# Side-chain swaps in a minibinder against a ketopantoate reductase domain protein

The starting design is a helical minibinder of 72 residues, modelled against a eukaryotic ketopantoate reductase N-terminal domain-containing protein. All structures and changes in binding described here come from computation, not measurement.

Target sequence: MAQQPFVIVGGGRVGQALADMGAGQDVLVRRGEAVSGPPGPIVVCTRNDDLQAVVDATPAERRQGKQAAREAGHLVWIQNGMLQPWLDERGLGETTQVLVYFAVAKKGDPPTDGKTDVNPEGLTAAYGPHAAAVAARLHSAGLSCKVLDKGEFAKCMLEKLVWICAFMLVGARHGGCTVGEVESQHTGEVSQLIGQLAAAGSAALGITLDSGVPERLLAYARSVAHFPTAVKEFQWRNGYFYGLSQQAQAAGQPDPCPTHTAWLKEAGAI

Starting design: SFLDEGGDNVSEEDKEILEKKFEEMTEKYGKSLKKLAKEKNEKAVYLPVAEFNADLDDDLQDLMADIVLKMV

Here is the predicted structure of the unmutated complex.
Amino acid sequence: MAQQPFVIVGGGRVGQALADMGAGQDVLVRRGEAVSGPPGPIVVCTRNDDLQAVVDATPAERRQGKQAAREAGHLVWIQNGMLQPWLDERGLGETTQVLVYFAVAKKGDPPTDGKTDVNPEGLTAAYGPHAAAVAARLHSAGLSCKVLDKGEFAKCMLEKLVWICAFMLVGARHGGCTVGEVESQHTGEVSQLIGQLAAAGSAALGITLDSGVPERLLAYARSVAHFPTAVKEFQWRNGYFYGLSQQAQAAGQPDPCPTHTAWLKEAGAI
Amino acid sequence: SFLDEGGDNVSEEDKEILEKKFEEMTEKYGKSLKKLAKEKNEKAVYLPVAEFNADLDDDLQDLMADIVLKMV
């Protein structure tokens, strides 16, 4: 099968792995460089702190596409966190997003797919005009990737966001224990946050999550049991849910996530 | 100093950051990482180390993991 060349922004572990999966025709762009290269996907593999600089360095016709020709923009986002509001503010809300679950331990290592006993099909999901091209690249390397419509992708994205926010906060409040310790020793606390955050997030996004949320999230925790916990990238992660709490309070309504808010205060994150 | 193990080309500003993160990581996860290396294999520590240091450039994450591997 012919390989679609990518422009890959960011030459870290994920960016290098995507290039290694290809046929050698990708263009690697370093952070801070002008974004140029062959037509097709521009896969942004930088940290969230660098996203605005990548937007600024990308030619307008590649960011948003040609509306009259119904050509969508070429940017592909792979970062964790609640990206949609940030993208919407920039006119990028219909660009491609990939919820990446494969892991690369060291730069140059082959990736390990993100499969669990509950999700043996793999958890990686993609949405957008270039989702099929990214999925084909991952499939050619033996990695899973589901291509979803916007609504189904939003469910997967919310579940990963809930997982991050719940496990990282519970772990942080217990001395920064591992994900596996949260799963095995603090199951009640993390399940409580999963419930609060899933309910608040699904209401805010106007979606309904499929049944079995706790089971899927606990299974993923077991698959990454030795991962550390800490509240990081607050504005993209826990800060989304804290923003929902602040909006409710400003409107004179009960906090939808009262335990989450209390534990954020305890951790000094707010 | 853990920087004596391979940090010669690291800027002075980055050295201070790396030393703080190494101390925190070993204090909080040193026992867990040692247990992981013993029960599975030494390379199993790379993903947890990378995740702890996700705010650093990937080359610094790899350097941190290489140093941890020498110490576990």

The binder's fourth helix lies across the target's loops, with Tyr46 and Leu47 against target Ala105, and Pro48, Glu51 and Phe52 along the target stretch from His226 to Lys232. Binder Tyr29, in the third helix, reaches the loop around target Gly176. Aspartates in and just before the binder's fifth helix form salt bridges with target Arg13, Arg31, Arg47, Lys106 and Lys107.

Each step alters the running best, initially this design, and is compared with it. Swaps always refer to binder residues.

## 1. Ala54→Met

Ala54→Met gives a predicted gain and is carried forward. In this binder loop, alanine only grazes target Arg47 and Lys232, whereas methionine rests against target Lys232, Glu233 and Arg237. Its long, flexible side chain probably helps by covering the hydrocarbon portions of these charged residues.

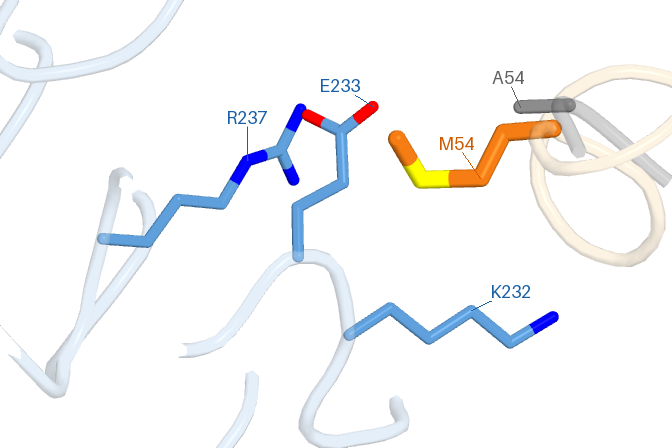
Ala54→Met beside target Lys232, Glu233 and Arg237, with the old side chain in gray, the new one in orange and target residues in blue. In every panel, a dashed line is a polar contact in that particular model; the text follows the consensus of the predictions, so the two can differ.

## 2. Phe52→Val

Phe52→Val underperforms severely in silico and is discarded. The phenylalanine, in the fourth helix, lies against target Pro228 and hydrogen-bonds through its backbone to target Lys232. With valine, the binder cannot be placed reliably. A short, branched side chain may fill the space poorly and weaken the helix, though no dependable structure shows this.

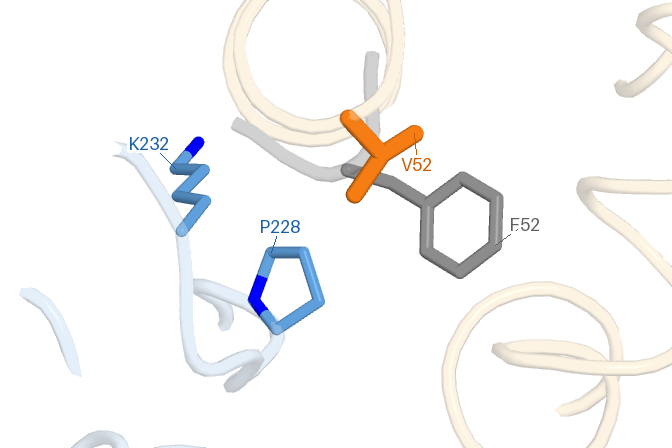
Phe52→Val with target Pro228 and Lys232.

## 3. Asp4→Glu, Tyr29→Asn and Pro48→Phe

Together, Asp4→Glu, Tyr29→Asn and Pro48→Phe are predicted to be helpful, and all are kept. Position 4, in the first helix, has no lasting target contact before or after. Asn29 retains tyrosine's hydrogen bond to the backbone of target Gly176 but gives up target Thr178, Pro228 and Thr229. Phe48 meets target Pro228, where proline met target His226.

Nearby, binder Lys43 gains contact with target Ala105 and binder Ala44 with target His226, while binder Leu47 leaves target Ala103. Removing a proline may let the fourth helix settle more favorably, but no single swap can be credited.

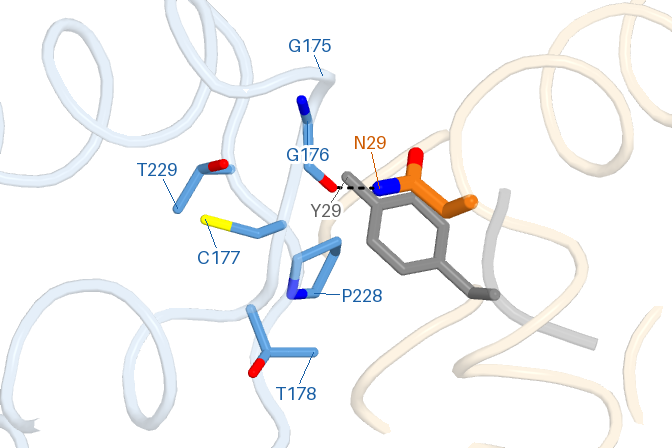
Tyr29→Asn with target Gly175 to Thr178, Pro228 and Thr229.

## 4. Leu56→Phe, Asp57→Ser and Asp62→Leu

Combining Leu56→Phe, Asp57→Ser and Asp62→Leu causes a large predicted loss, so the running best stands. In the loop before the fifth helix, Leu56 skims target Arg47 and Asp57 forms salt bridges with target Arg31 and Arg47. Within that helix, Asp62 contacts target Lys106 and hydrogen-bonds to the backbone of target Lys107. The variant has no trustworthy bound arrangement. Removing negative charge opposite a basic surface is a plausible cause, although the swaps cannot be separated.

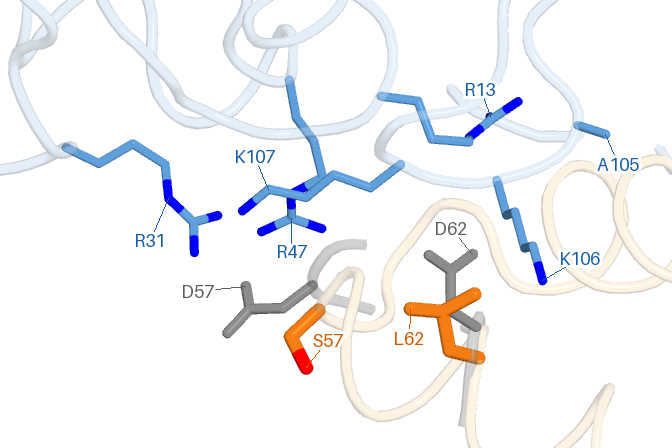
Asp62→Leu and Asp57→Ser with target Arg13, Arg31, Arg47 and Ala105 to Lys107.

## 5. Glu51→Ala

Glu51→Ala is predicted to be harmless but brings no advantage, and is not kept. Glutamate in the fourth helix lies along target Phe227 and Pro228, while alanine reaches only the proline. The lost contact may be offset by removing a charge from beside nonpolar rings.

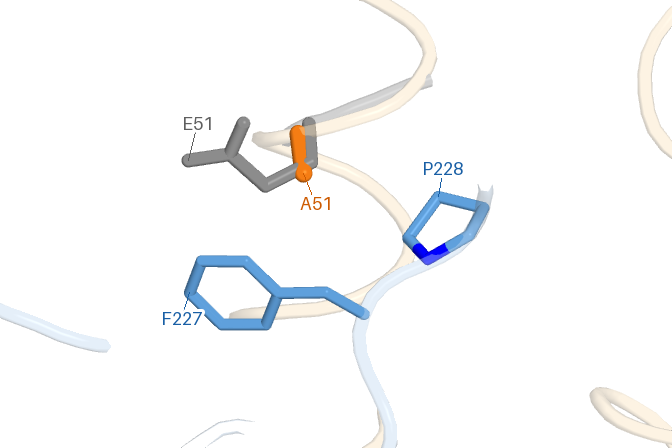
Glu51→Ala with target Phe227 and Pro228.

## 6. Asn41→Gln

Asn41→Gln leaves predicted binding about the same, and asparagine stays. Either amide in this binder loop only brushes target His226, so the extra length appears to find nothing useful.

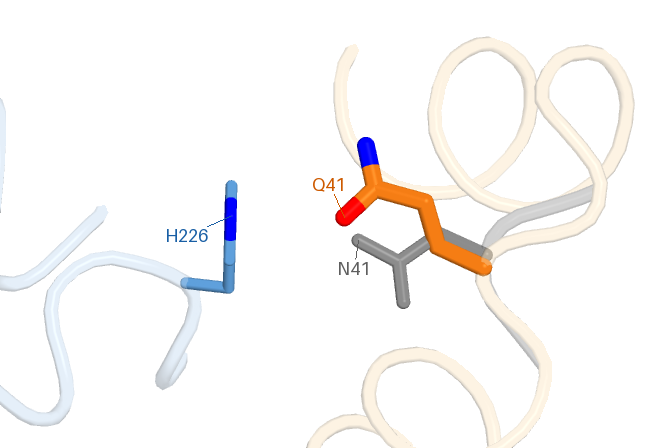
Asn41→Gln with target His226.

## 7. Glu51→Gln

Glu51→Gln outperforms the running best in silico and is adopted. Glutamine keeps glutamate's contacts with target Phe227 and Pro228, and neighboring binder Phe52 gains contact with target Ala230. Read alongside step 5, this suggests that the site prefers a side chain that is both long and uncharged: alanine sheds the charge but loses reach, whereas glutamine preserves it.

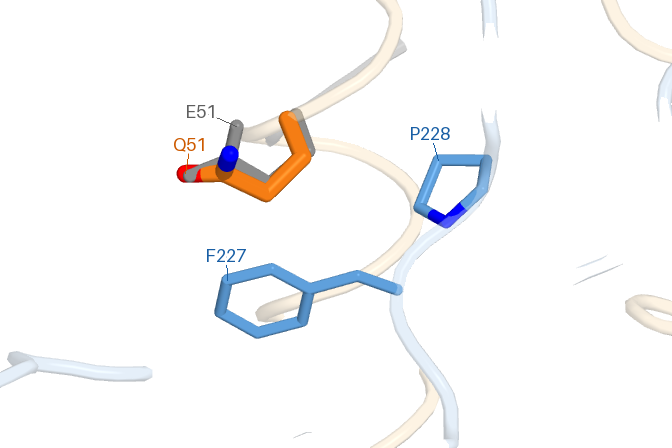
Glu51→Gln with target Phe227 and Pro228.

## 8. Asp66→Ala

With Asp66→Ala, the design is about as likely to bind, by the model, and the swap is set aside. Alanine loses the salt bridge from this fifth-helix position to target Lys106, and binder Tyr46 loses its hydrogen bond to the same lysine. These interactions seem to contribute little, perhaps because water competes for them.

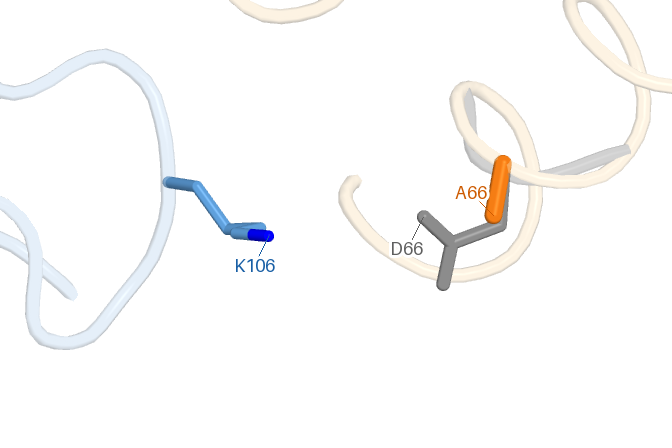
Asp66→Ala with target Lys106.

## 9. Leu47→Phe

Leu47→Phe is predicted to be harmful and is rejected. From the fourth helix, leucine touches target Ala105 and Phe227. Phenylalanine keeps these and adds target Ala103 and Val104, but binder Phe52 loses contact with target Pro228. The bulkier ring may shift the helix, so that wider contact makes for a poorer fit.

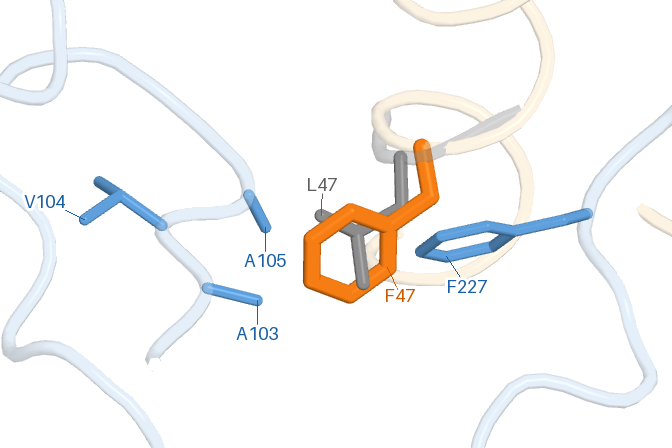
Leu47→Phe with target Ala103, Val104, Ala105 and Phe227.

## 10. Phe52→Trp

Phe52→Trp performs on a par with the running best in silico and is not retained. Tryptophan preserves the contacts with target Pro228 and Lys232, including the backbone hydrogen bond, but not that with target Ala230. Given the result with valine, this position appears to need a large, perhaps aromatic, side chain without requiring a particular ring.

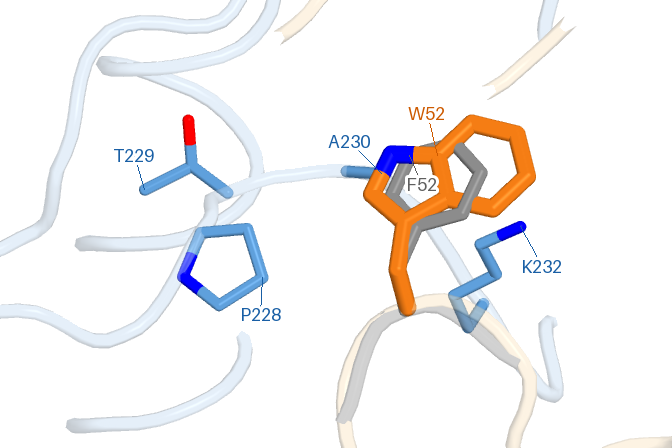
Phe52→Trp with target Pro228, Thr229, Ala230 and Lys232.

## 11. Asn29→Gln

Asn29→Gln makes the design more likely to bind, by the model, and enters the running best. Both amides sit against target Gly176, but glutamine hydrogen-bonds to the backbone of target Thr229 instead of the glycine's. Binder Thr26 and Lys28 gain hydrogen bonds to the backbones of target Gly175 and His174, respectively.

This closer engagement of the glycine-rich loop may explain the gain. It comes even though binder Phe52 slips away from target Pro228 and Ala230, so losing that proline contact need not be costly in itself.

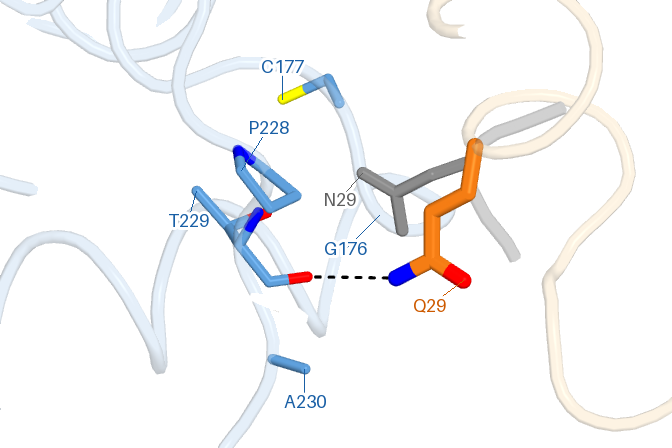
Asn29→Gln with target Gly176, Cys177 and Pro228 to Ala230.

## 12. Asn41→Asp

Asn41→Asp yields neither a predicted gain nor a loss, and is dropped. Asparagine's faint contact with target His226 disappears with aspartate. As in step 6, this loop position seems peripheral.

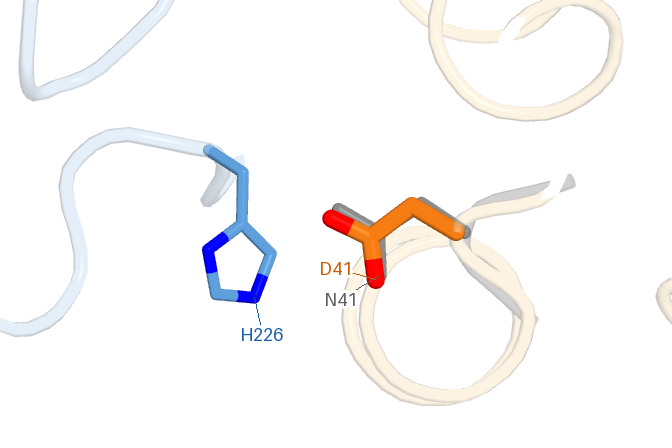
Asn41→Asp with target His226.

## 13. Ala44→Ser, Phe48→Val and Asp58→Gln

The variant carrying Ala44→Ser, Phe48→Val and Asp58→Gln is far less likely to bind, by the model, and is discarded. In the fourth helix, Ser44 keeps only a trace of alanine's contact with target His226, while Val48 retains target Pro228 and adds that histidine. In the fifth, Gln58 still touches target Arg13 and hydrogen-bonds to its backbone, but loses aspartate's salt bridge to it and the contact with target Gly12.

Binder Thr26 and Lys28 also lose their hydrogen bonds to the target, although binder Gln29 and Phe52 gain contacts. The missing charge is a reasonable suspect, but its effect is not isolated.

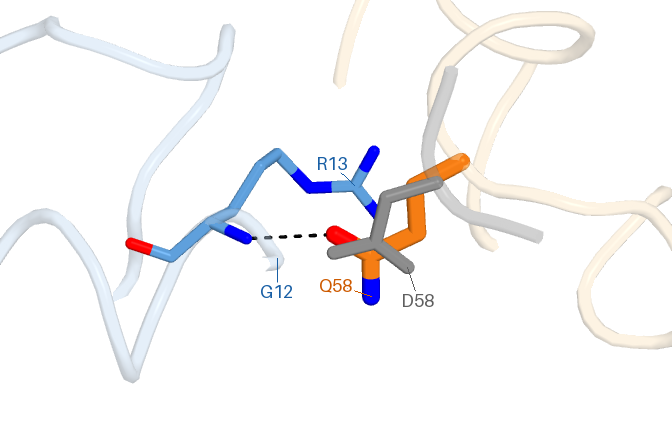
Asp58→Gln with target Gly12 and Arg13.

## 14. Tyr46→Trp

Tyr46→Trp is predicted to be harmless, without benefit, and tyrosine stays. Both rings extend from the fourth helix onto target Ala105 and Lys106. Tyrosine's hydrogen bond to that lysine is lost, as is the salt bridge from binder Asp66. This agrees with step 8, where both interactions appear dispensable.

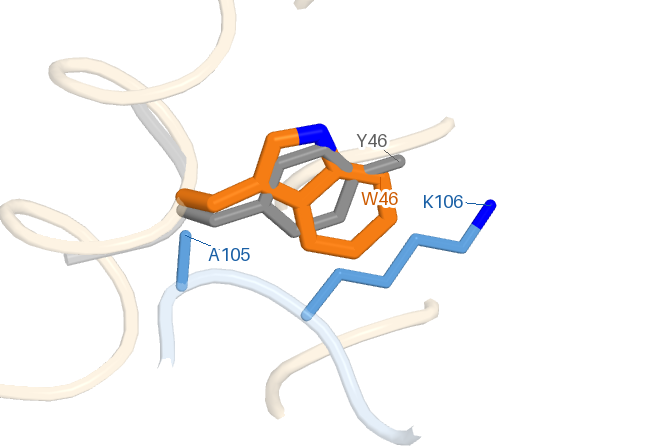
Tyr46→Trp with target Ala105 and Lys106.

## 15. Lys21→Gln

Lys21→Gln roughly matches the running best in silico and is not adopted. The lysine, in the second helix, places a positive charge near target Lys232. Glutamine makes no persistent target contact, while binder Asp55 gains a backbone hydrogen bond to target Arg47. Both changes look favorable, so the contacts do not explain the neutral outcome.

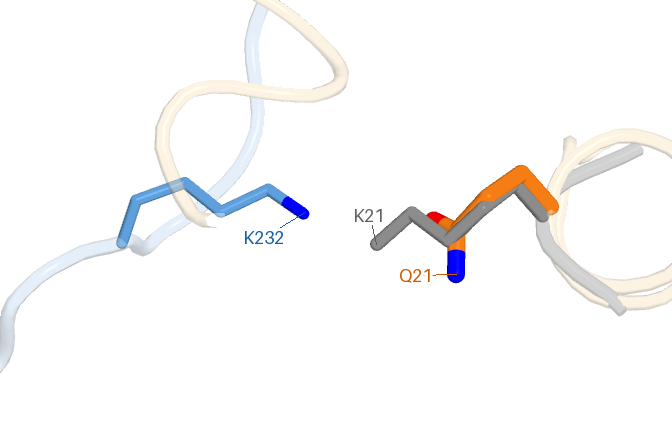
Lys21→Gln with target Lys232.

## The overall best design

The best design emerges from step 11 and, by the model, is far more likely to bind than the start, with a confidently predicted interface. It carries Asp4→Glu, Tyr29→Gln, Pro48→Phe, Glu51→Gln and Ala54→Met.

Final design: SFLEEGGDNVSEEDKEILEKKFEEMTEKQGKSLKKLAKEKNEKAVYLFVAQFNMDLDDDLQDLMADIVLKMV

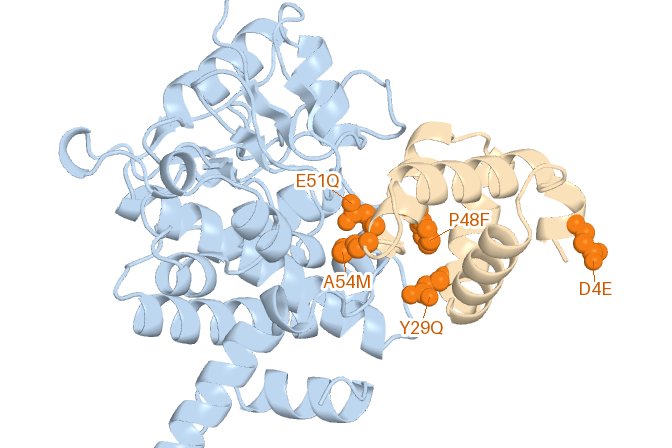
The whole final complex, with the target in pale blue, the binder in pale orange and side chains that differ from the start as orange spheres.

## What the target wants from a binder

Along the target surface from His226 to Arg237, the predictions favor uncharged binder side chains of suitable size: leucine over phenylalanine at 47, glutamine at 51, a large aromatic at 52 and methionine at 54. Beside target Gly176 and Thr229, they favor glutamine at binder position 29, where it can hydrogen-bond to backbone. Binder Phe48 is supported only as part of a combination.

Opposite the target's arginines and Lys107, the predictions favor retaining binder Asp57, Asp58 and Asp62, though this evidence also comes from combined swaps. Binder positions 21, 41, 46 and 66 tolerate the substitutions tried. The changes to avoid, by the model, are a small branched residue at 52, added bulk at 47 and combinations that strip charge from the acidic cluster.